The target was an Immunity protein 30 domain-containing protein.

Target sequence: MLNTVKNIINKRVKLHEEDYYRIEECRNELIEILSKDELLTIDILNQLDDEEISYVSEVFEEIADNLNSVNYIDCLEKIYIKYPHLLLKYAIEAAKNNTDM

Starting minibinder sequence: MSEEEEERLEKVRRQAFRAALALGSAIRRRMEKNGGELTEEEEEEFRELYELAREYYAERGISLSSDLSSFIEALIDYEDLTEEEVLALLSQ

The two are predicted to dock like this:
Amino acid sequence: MLNTVKNIINKRVKLHEEDYYRIEECRNELIEILSKDELLTIDILNQLDDEEISYVSEVFEEIADNLNSVNYIDCLEKIYIKYPHLLLKYAIEAAKNNTDM
Amino acid sequence: MSEEEEERLEKVRRQAFRAALALGSAIRRRMEKNGGELTEEEEEEFRELYELAREYYAERGISLSSDLSSFIEALIDYEDLTEEEVLALLSQ
């Protein structure tokens, strides 16, 4: 699963910003894989670098809505501490709002 | 100017652009929630986060604008800005 996620991210990274349909396709693939199991998702996210996290952050909210997992939110908050330069504090806040605490 | 160095700078520039978009999106959402304004606490928090990112990217060769007020104003209108326009605002 990790390599599958990394391959989707790499495809997303190479797409031109105007390629809306292919970008959305990549986002939907990430949502599907990362919404299946909270432990798998946390394990994968902890193995991604800052570039990869930046692109997954596009779908943090959707994953949060599907998982409804406090553990997933805790994972995202740790990722924020690790990569504060990505400025993801509020993307994570939005994901938290989709989660029952 | 090596191909590797050129690729490195382009990756860092893209990362800075994406971080700026994330901050701009957050500013717009917060202003919408608040009825069109940021509280003083929210503005200070955004300034602190922006300065941290500015320092990080400067160390890696990408200069972001030091005028956060102008940057925030432009990001409020982000949906009307092109990628090129946002990148121009990030450059000094």

Nothing was assayed, and all structures and effects on binding are a model's predictions.

The first design introduced Leu23Phe, Tyr56His and Tyr57Phe into the starting binder, the initial parent. Leu23 had rested on target Leu87, while both tyrosines had packed against and hydrogen-bonded to target His85, Tyr57 to its backbone. The changes were predicted to be strongly deleterious. No reliable binding mode emerged, so the missing hydroxyls and added bulk at 23 were only possible causes.

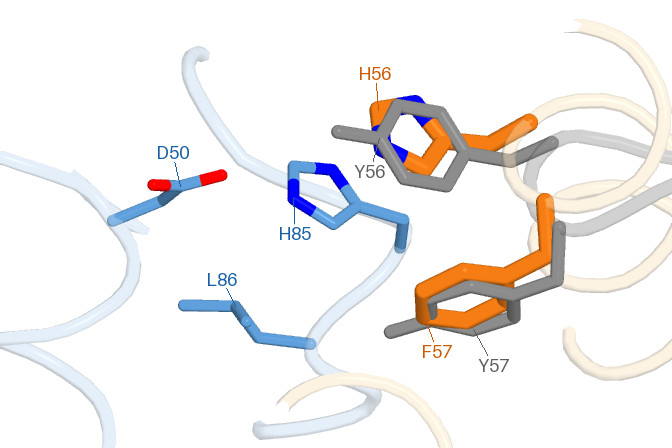
Tyr56His and Tyr57Phe, with old side chains in gray, new ones in orange and target Asp50, His85 and Leu86 in blue. Only one of the repeated predictions is pictured each time, with dashes for its possible hydrogen bonds; the text goes by what most predictions agree on, which may be fewer bonds.

Design 2 combined Arg30Pro, Glu45Asp and Glu83Ala. Arg30 had paired with target Glu93, Glu45 had engaged target Lys89 and Tyr90, and Glu83 had touched target Glu17. This set was also predicted to be strongly deleterious. The binder could not be placed with confidence; proline may have disturbed its first helix.

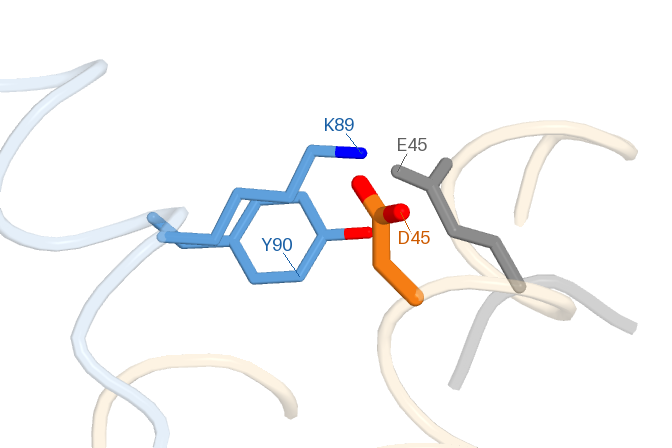
Glu45Asp, overlaid on the parent's pose, with target Lys89 and Tyr90.

In design 3, Ala19Ser and Leu23Phe replaced residues lying against target Leu87 and, for Ala19, Leu86. The predicted effect was highly deleterious. Ser19 retained only Leu87, and Phe23 found no stable partner, suggesting that this leucine patch tolerated added polarity or bulk poorly.

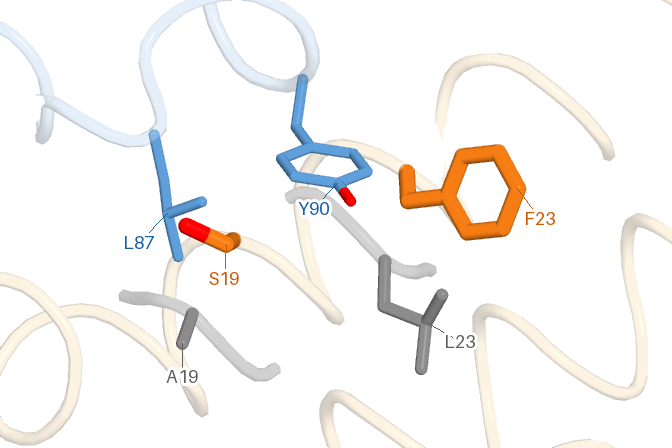
Ala19Ser and Leu23Phe near target Leu87 and Tyr90, with the parent overlaid on the new pose.

Design 4 carried Arg18Tyr and Tyr56Asn. Although near target Arg12, Arg18 had formed a salt bridge with target Glu58, hydrogen-bonded to Ser54 and leaned on Tyr55; binder Tyr56 had held target His85. The pair was predicted to be severely deleterious. No dependable pose remained, perhaps because two anchors were altered together.

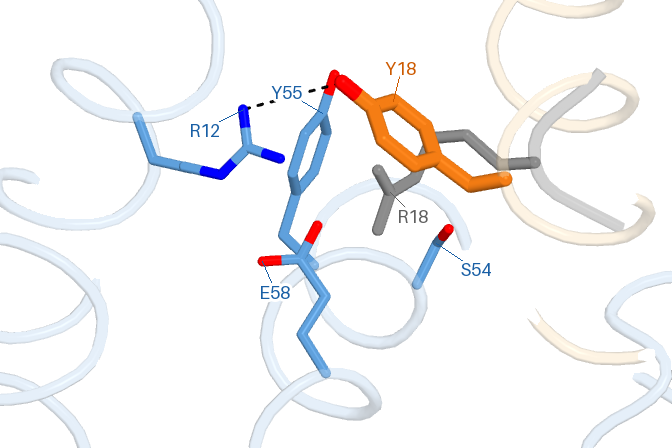
Arg18Tyr with target Arg12, Ser54, Tyr55 and Glu58.

Arg18Lys and Glu83Ser, in design 5, altered the same arginine and the acid beside target Glu17. They were predicted to be strongly deleterious. The binder shifted, Ser83 made no lasting contact, and Lys18 kept target Glu58 but lost Ser54 and Tyr55. Positive charge alone apparently could not replace arginine's broad, hydrogen-bonding guanidinium group.

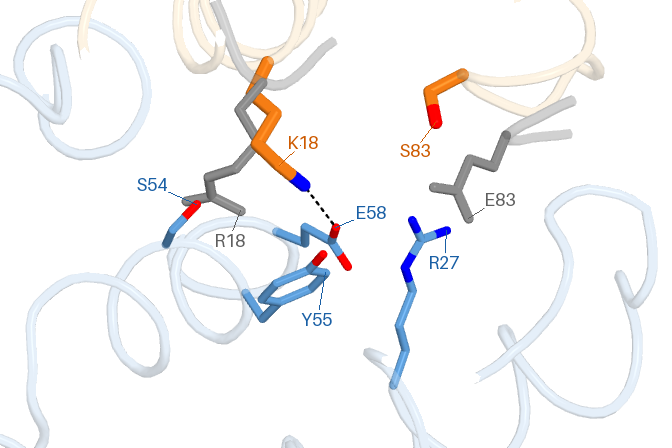
Arg18Lys and Glu83Ser with target Arg27, Ser54, Tyr55 and Glu58, the parent overlaid on the new pose.

Design 6 comprised Gln15Leu, Leu21Arg and Leu49Asp. Gln15 had hydrogen-bonded to target Asp50 and touched Leu86, binder Leu21 had lacked a steady partner, and Leu49 had lain against target Lys89 and Tyr90. The combination was predicted to be beneficial and became the parent. Leu15 packed against target Asp50, Glu51 and Leu86, while Asp49 formed a salt bridge with target Lys89; Arg21 remained unengaged. Broader packing, the new charge pair or both probably helped.

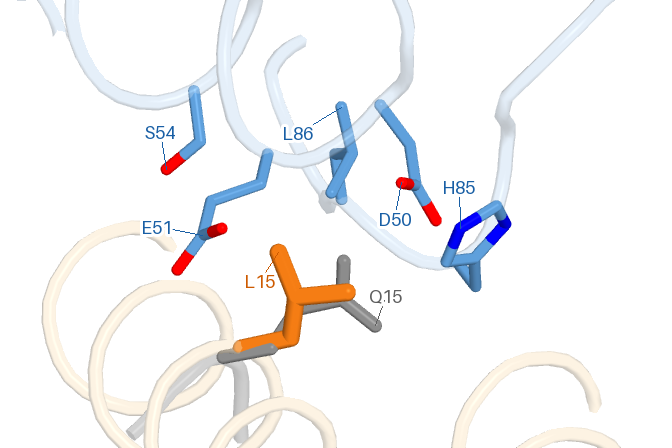
Gln15Leu with target Asp50, Glu51, Ser54, His85 and Leu86.

Design 7 added Ala26Asp, where alanine had touched target Tyr90, and Glu43Leu, at a position without regular target contact. Predicted to be beneficial, both were carried forward into a new parent. Asp26 still met Tyr90, Leu43 stayed out of contact, and binder Asp49 gained packing against target Lys89. These small differences did not clearly explain the gain.

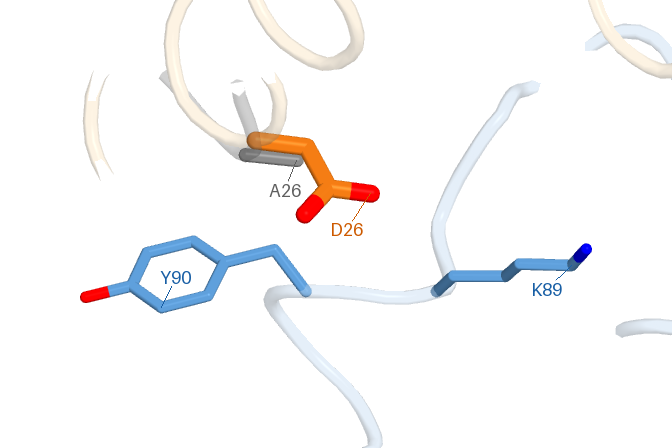
Ala26Asp with target Lys89 and Tyr90.

In design 8, Arg18Met, Ala19Phe and Arg29Phe replaced, respectively, the partner of target Glu58, the alanine on the target's leucine patch and an arginine now resting on target Tyr90. The result was predicted to be strongly deleterious. Met18 kept only target Tyr55, Phe19 only target Leu87, and Phe29 nothing stable. Lost polar bonds and crowding at 19 were plausible causes.

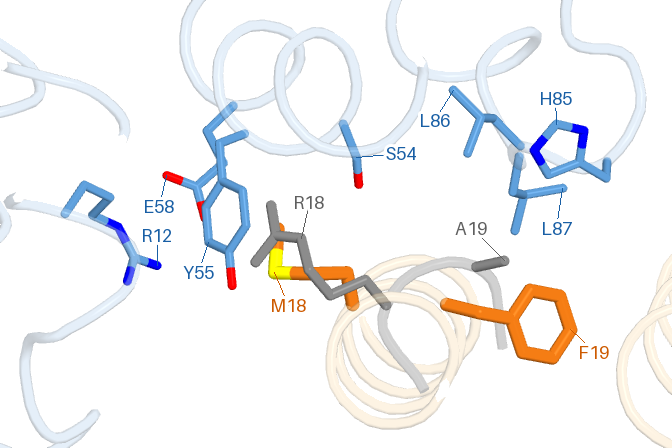
Arg18Met and Ala19Phe with target Arg12, Ser54, Tyr55, Glu58, His85, Leu86 and Leu87.

Design 9 paired Glu83Gln, near the like-charged target Glu17, with Leu90Phe, outside the interface. It was predicted to be neutral, and the parent was retained. Neither new residue engaged the target, suggesting that any repulsion from Glu17 had mattered little.

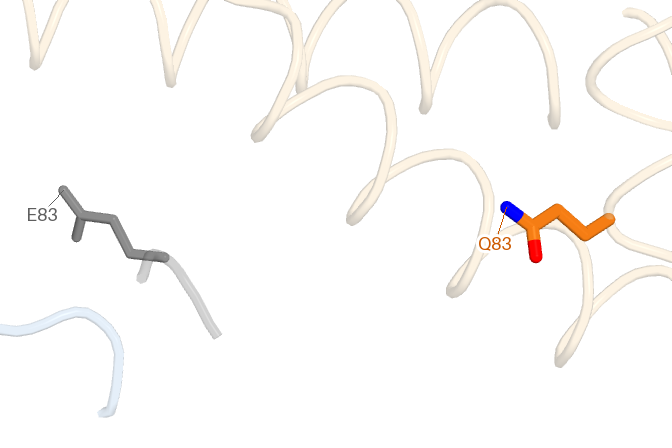
Glu83Gln, with the parent overlaid on the new pose and no target residue near enough to draw.

Design 10 carried Arg21Tyr and Arg30Tyr. In this parent, Arg21 formed a salt bridge with target Glu17, whereas Arg30 had no consistent partner. The changes were predicted to be deleterious. Tyr30 hydrogen-bonded to target Glu93, but Tyr21 disengaged, and binder Leu15 and Asp49 lost some packing. The new bond apparently did not offset these losses.

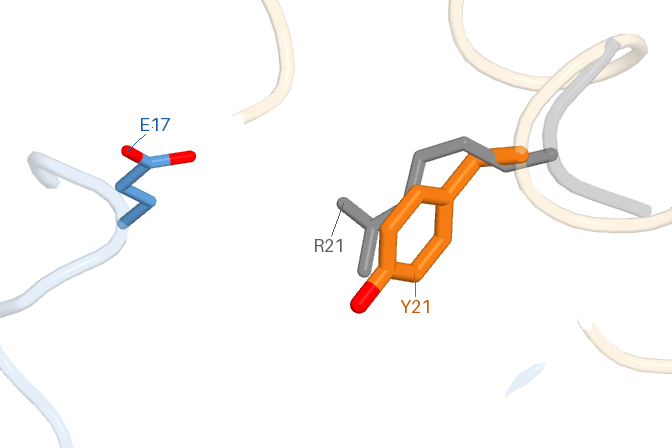
Arg21Tyr with target Glu17.

Asp26Tyr and Tyr56Leu made up design 11. Asp26 had touched target Tyr90, and Tyr56 had hydrogen-bonded to target Asp50 and His85. A deleterious effect was predicted. Tyr26 spread across target Lys89 and Tyr90, while Leu56 merely packed against His85, so the missing hydrogen bonds may have outweighed the added contact.

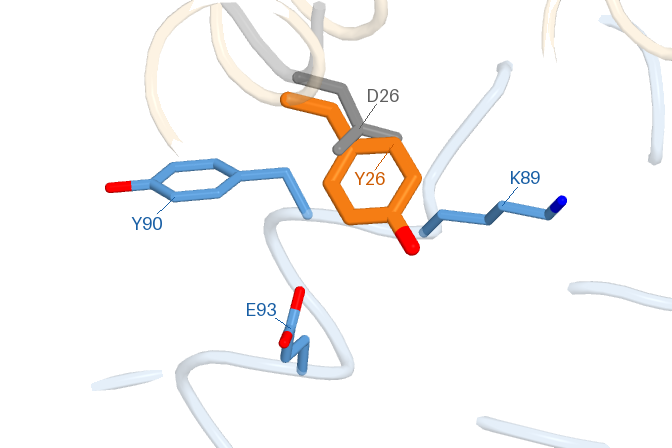
Asp26Tyr with target Lys89, Tyr90 and Glu93.

Design 12 combined Arg29Asn, against target Tyr90, with Glu45Gln and Asp49Arg, at the two acids paired with target Lys89. The net effect was predicted to be neutral, leaving the parent in place. Asn29 kept Tyr90, Gln45 disengaged, and Arg49 lay against Lys89 despite their like charges. These salt bridges thus seemed dispensable, making Asp49's charge a less likely explanation for design 6.

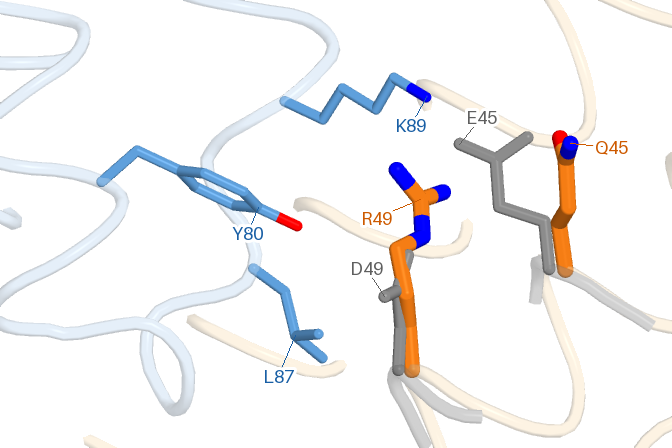
Asp49Arg and Glu45Gln with target Tyr80, Leu87 and Lys89.

In design 13, Arg18Asp changed the residue spanning target Ser54, Tyr55 and Glu58, and Glu83Ile the one near target Glu17. Together they were predicted to be deleterious. Asp18 only hydrogen-bonded to Tyr55, Ile83 had no stable contact, and binder Arg21 lost its salt bridge. A short acid was probably ill suited to a site bordered by Glu58.

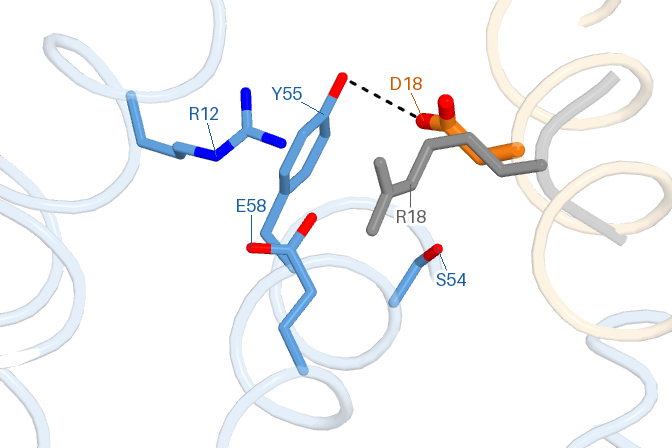
Arg18Asp with target Arg12, Ser54, Tyr55 and Glu58.

Design 14 joined Arg18Met, at that same site, to Leu23Ile and Leu52Val, whose leucines had touched target Leu87 and Pro84, respectively. It was predicted to be deleterious. Ile23 and Val52 preserved those contacts, whereas Met18 lay against target Ser54 and Glu58 without polar bonds. Losing arginine was the likeliest cause, though it was not tested alone.

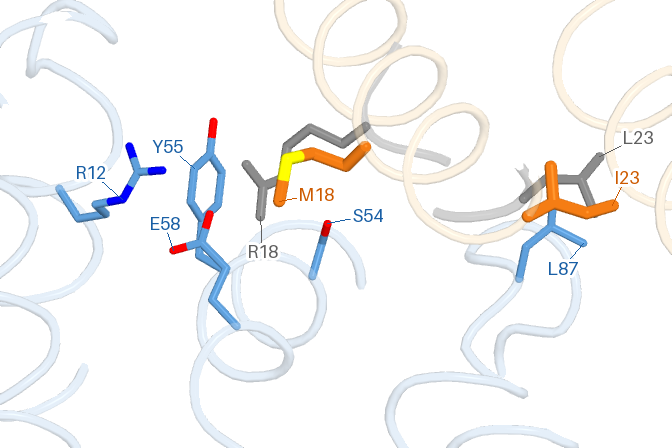
Arg18Met and Leu23Ile with target Arg12, Ser54, Tyr55, Glu58 and Leu87.

Design 15 introduced Leu15Tyr, Asp26Trp and Arg29Phe. Leu15 had covered target Asp50, Glu51 and Leu86, and the other two had met target Tyr90. The trio was predicted to be highly deleterious. Tyr15 hydrogen-bonded to Asp50 and Trp26 to target Glu93, which Phe29 only grazed, but binder positions 15 and 19 both lost Leu86. The large rings may have prevented the helix from seating closely.

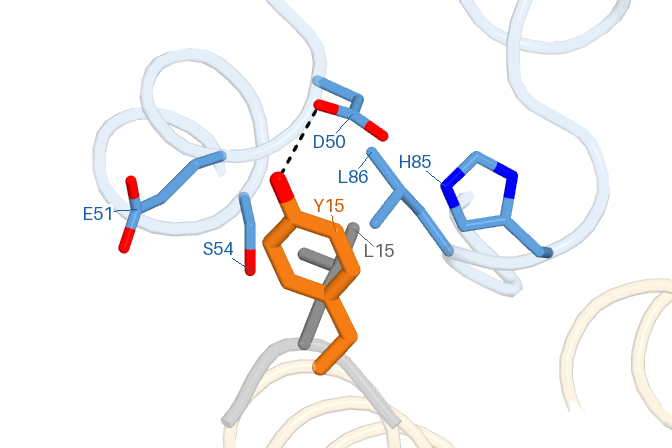
Leu15Tyr with target Asp50, Glu51, Ser54, His85 and Leu86.

Design 16 contained Arg18Gln, Ala22Ser and Arg29Asn. Arg18 had paired with target Glu58, Ala22 had brushed target Leu86 and Leu87, and Arg29 had touched target Tyr90. The predicted outcome was deleterious. Ser22 hydrogen-bonded to the Leu87 backbone, Asn29 kept Tyr90, and Gln18 still reached target Ser54, Tyr55 and Glu58. Its uncharged hydrogen bond to Glu58 was probably a poor substitute for the salt bridge.

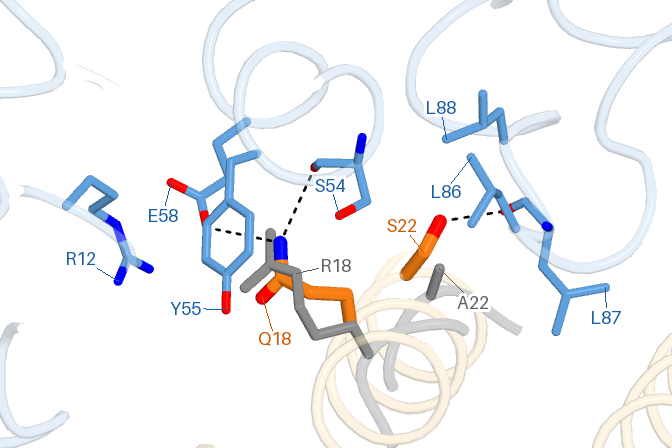
Arg18Gln and Ala22Ser with target Arg12, Ser54, Tyr55, Glu58 and Leu86 to Leu88.

In design 17, Leu52Ala changed the residue on target Pro84, and Ala53Leu the one against target His85 and Leu87. The exchange was predicted to be strongly deleterious. Ala52 no longer reached Pro84, and Leu53 kept only Leu87, suggesting that bulk was useful at 52 but obstructive at 53.

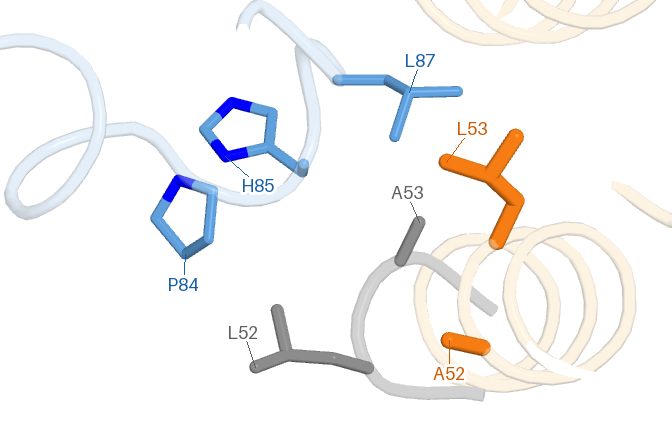
Ala53Leu and Leu52Ala with target Pro84, His85 and Leu87.

Design 7 was the best overall. It carried Gln15Leu, Leu21Arg, Ala26Asp, Glu43Leu and Leu49Asp, which together were predicted to be strongly beneficial relative to the start, and its interface was modelled with confidence.

Final sequence: MSEEEEERLEKVRRLAFRAARALGSDIRRRMEKNGGELTEEELEEFREDYELAREYYAERGISLSSDLSSFIEALIDYEDLTEEEVLALLSQ

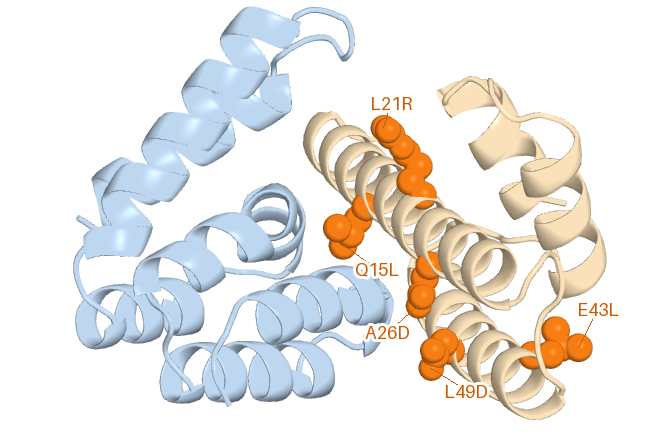
The final complex, with the target in pale blue, the binder in pale orange and side chains differing from the start as orange spheres.

The predictions favored a binder whose first two helices combined polar anchors with close packing, although changes always came in groups and individual roles remain inferences. Binder Arg18 suited target Ser54, Tyr55 and Glu58, and every design replacing it fared worse. Tyr56 and Tyr57 supplied rings and hydrogen bonds at target His85, while Arg14 and Arg21 paired with target Glu51 and Glu17. Against target Pro84 to Leu87, the preferred binder had leucine at 15, 23 and 52 and alanine at 19 and 53. Binder positions 29, 45 and 49, facing target Lys89 and Tyr90, accepted other polar residues, as did the peripheral position 83. The predictions argued against large aromatics at 15, 19 or 23, moving bulk from 52 to 53, proline within the first helix, and giving up the polar bonds of Arg18 or Tyr56 for contacts elsewhere.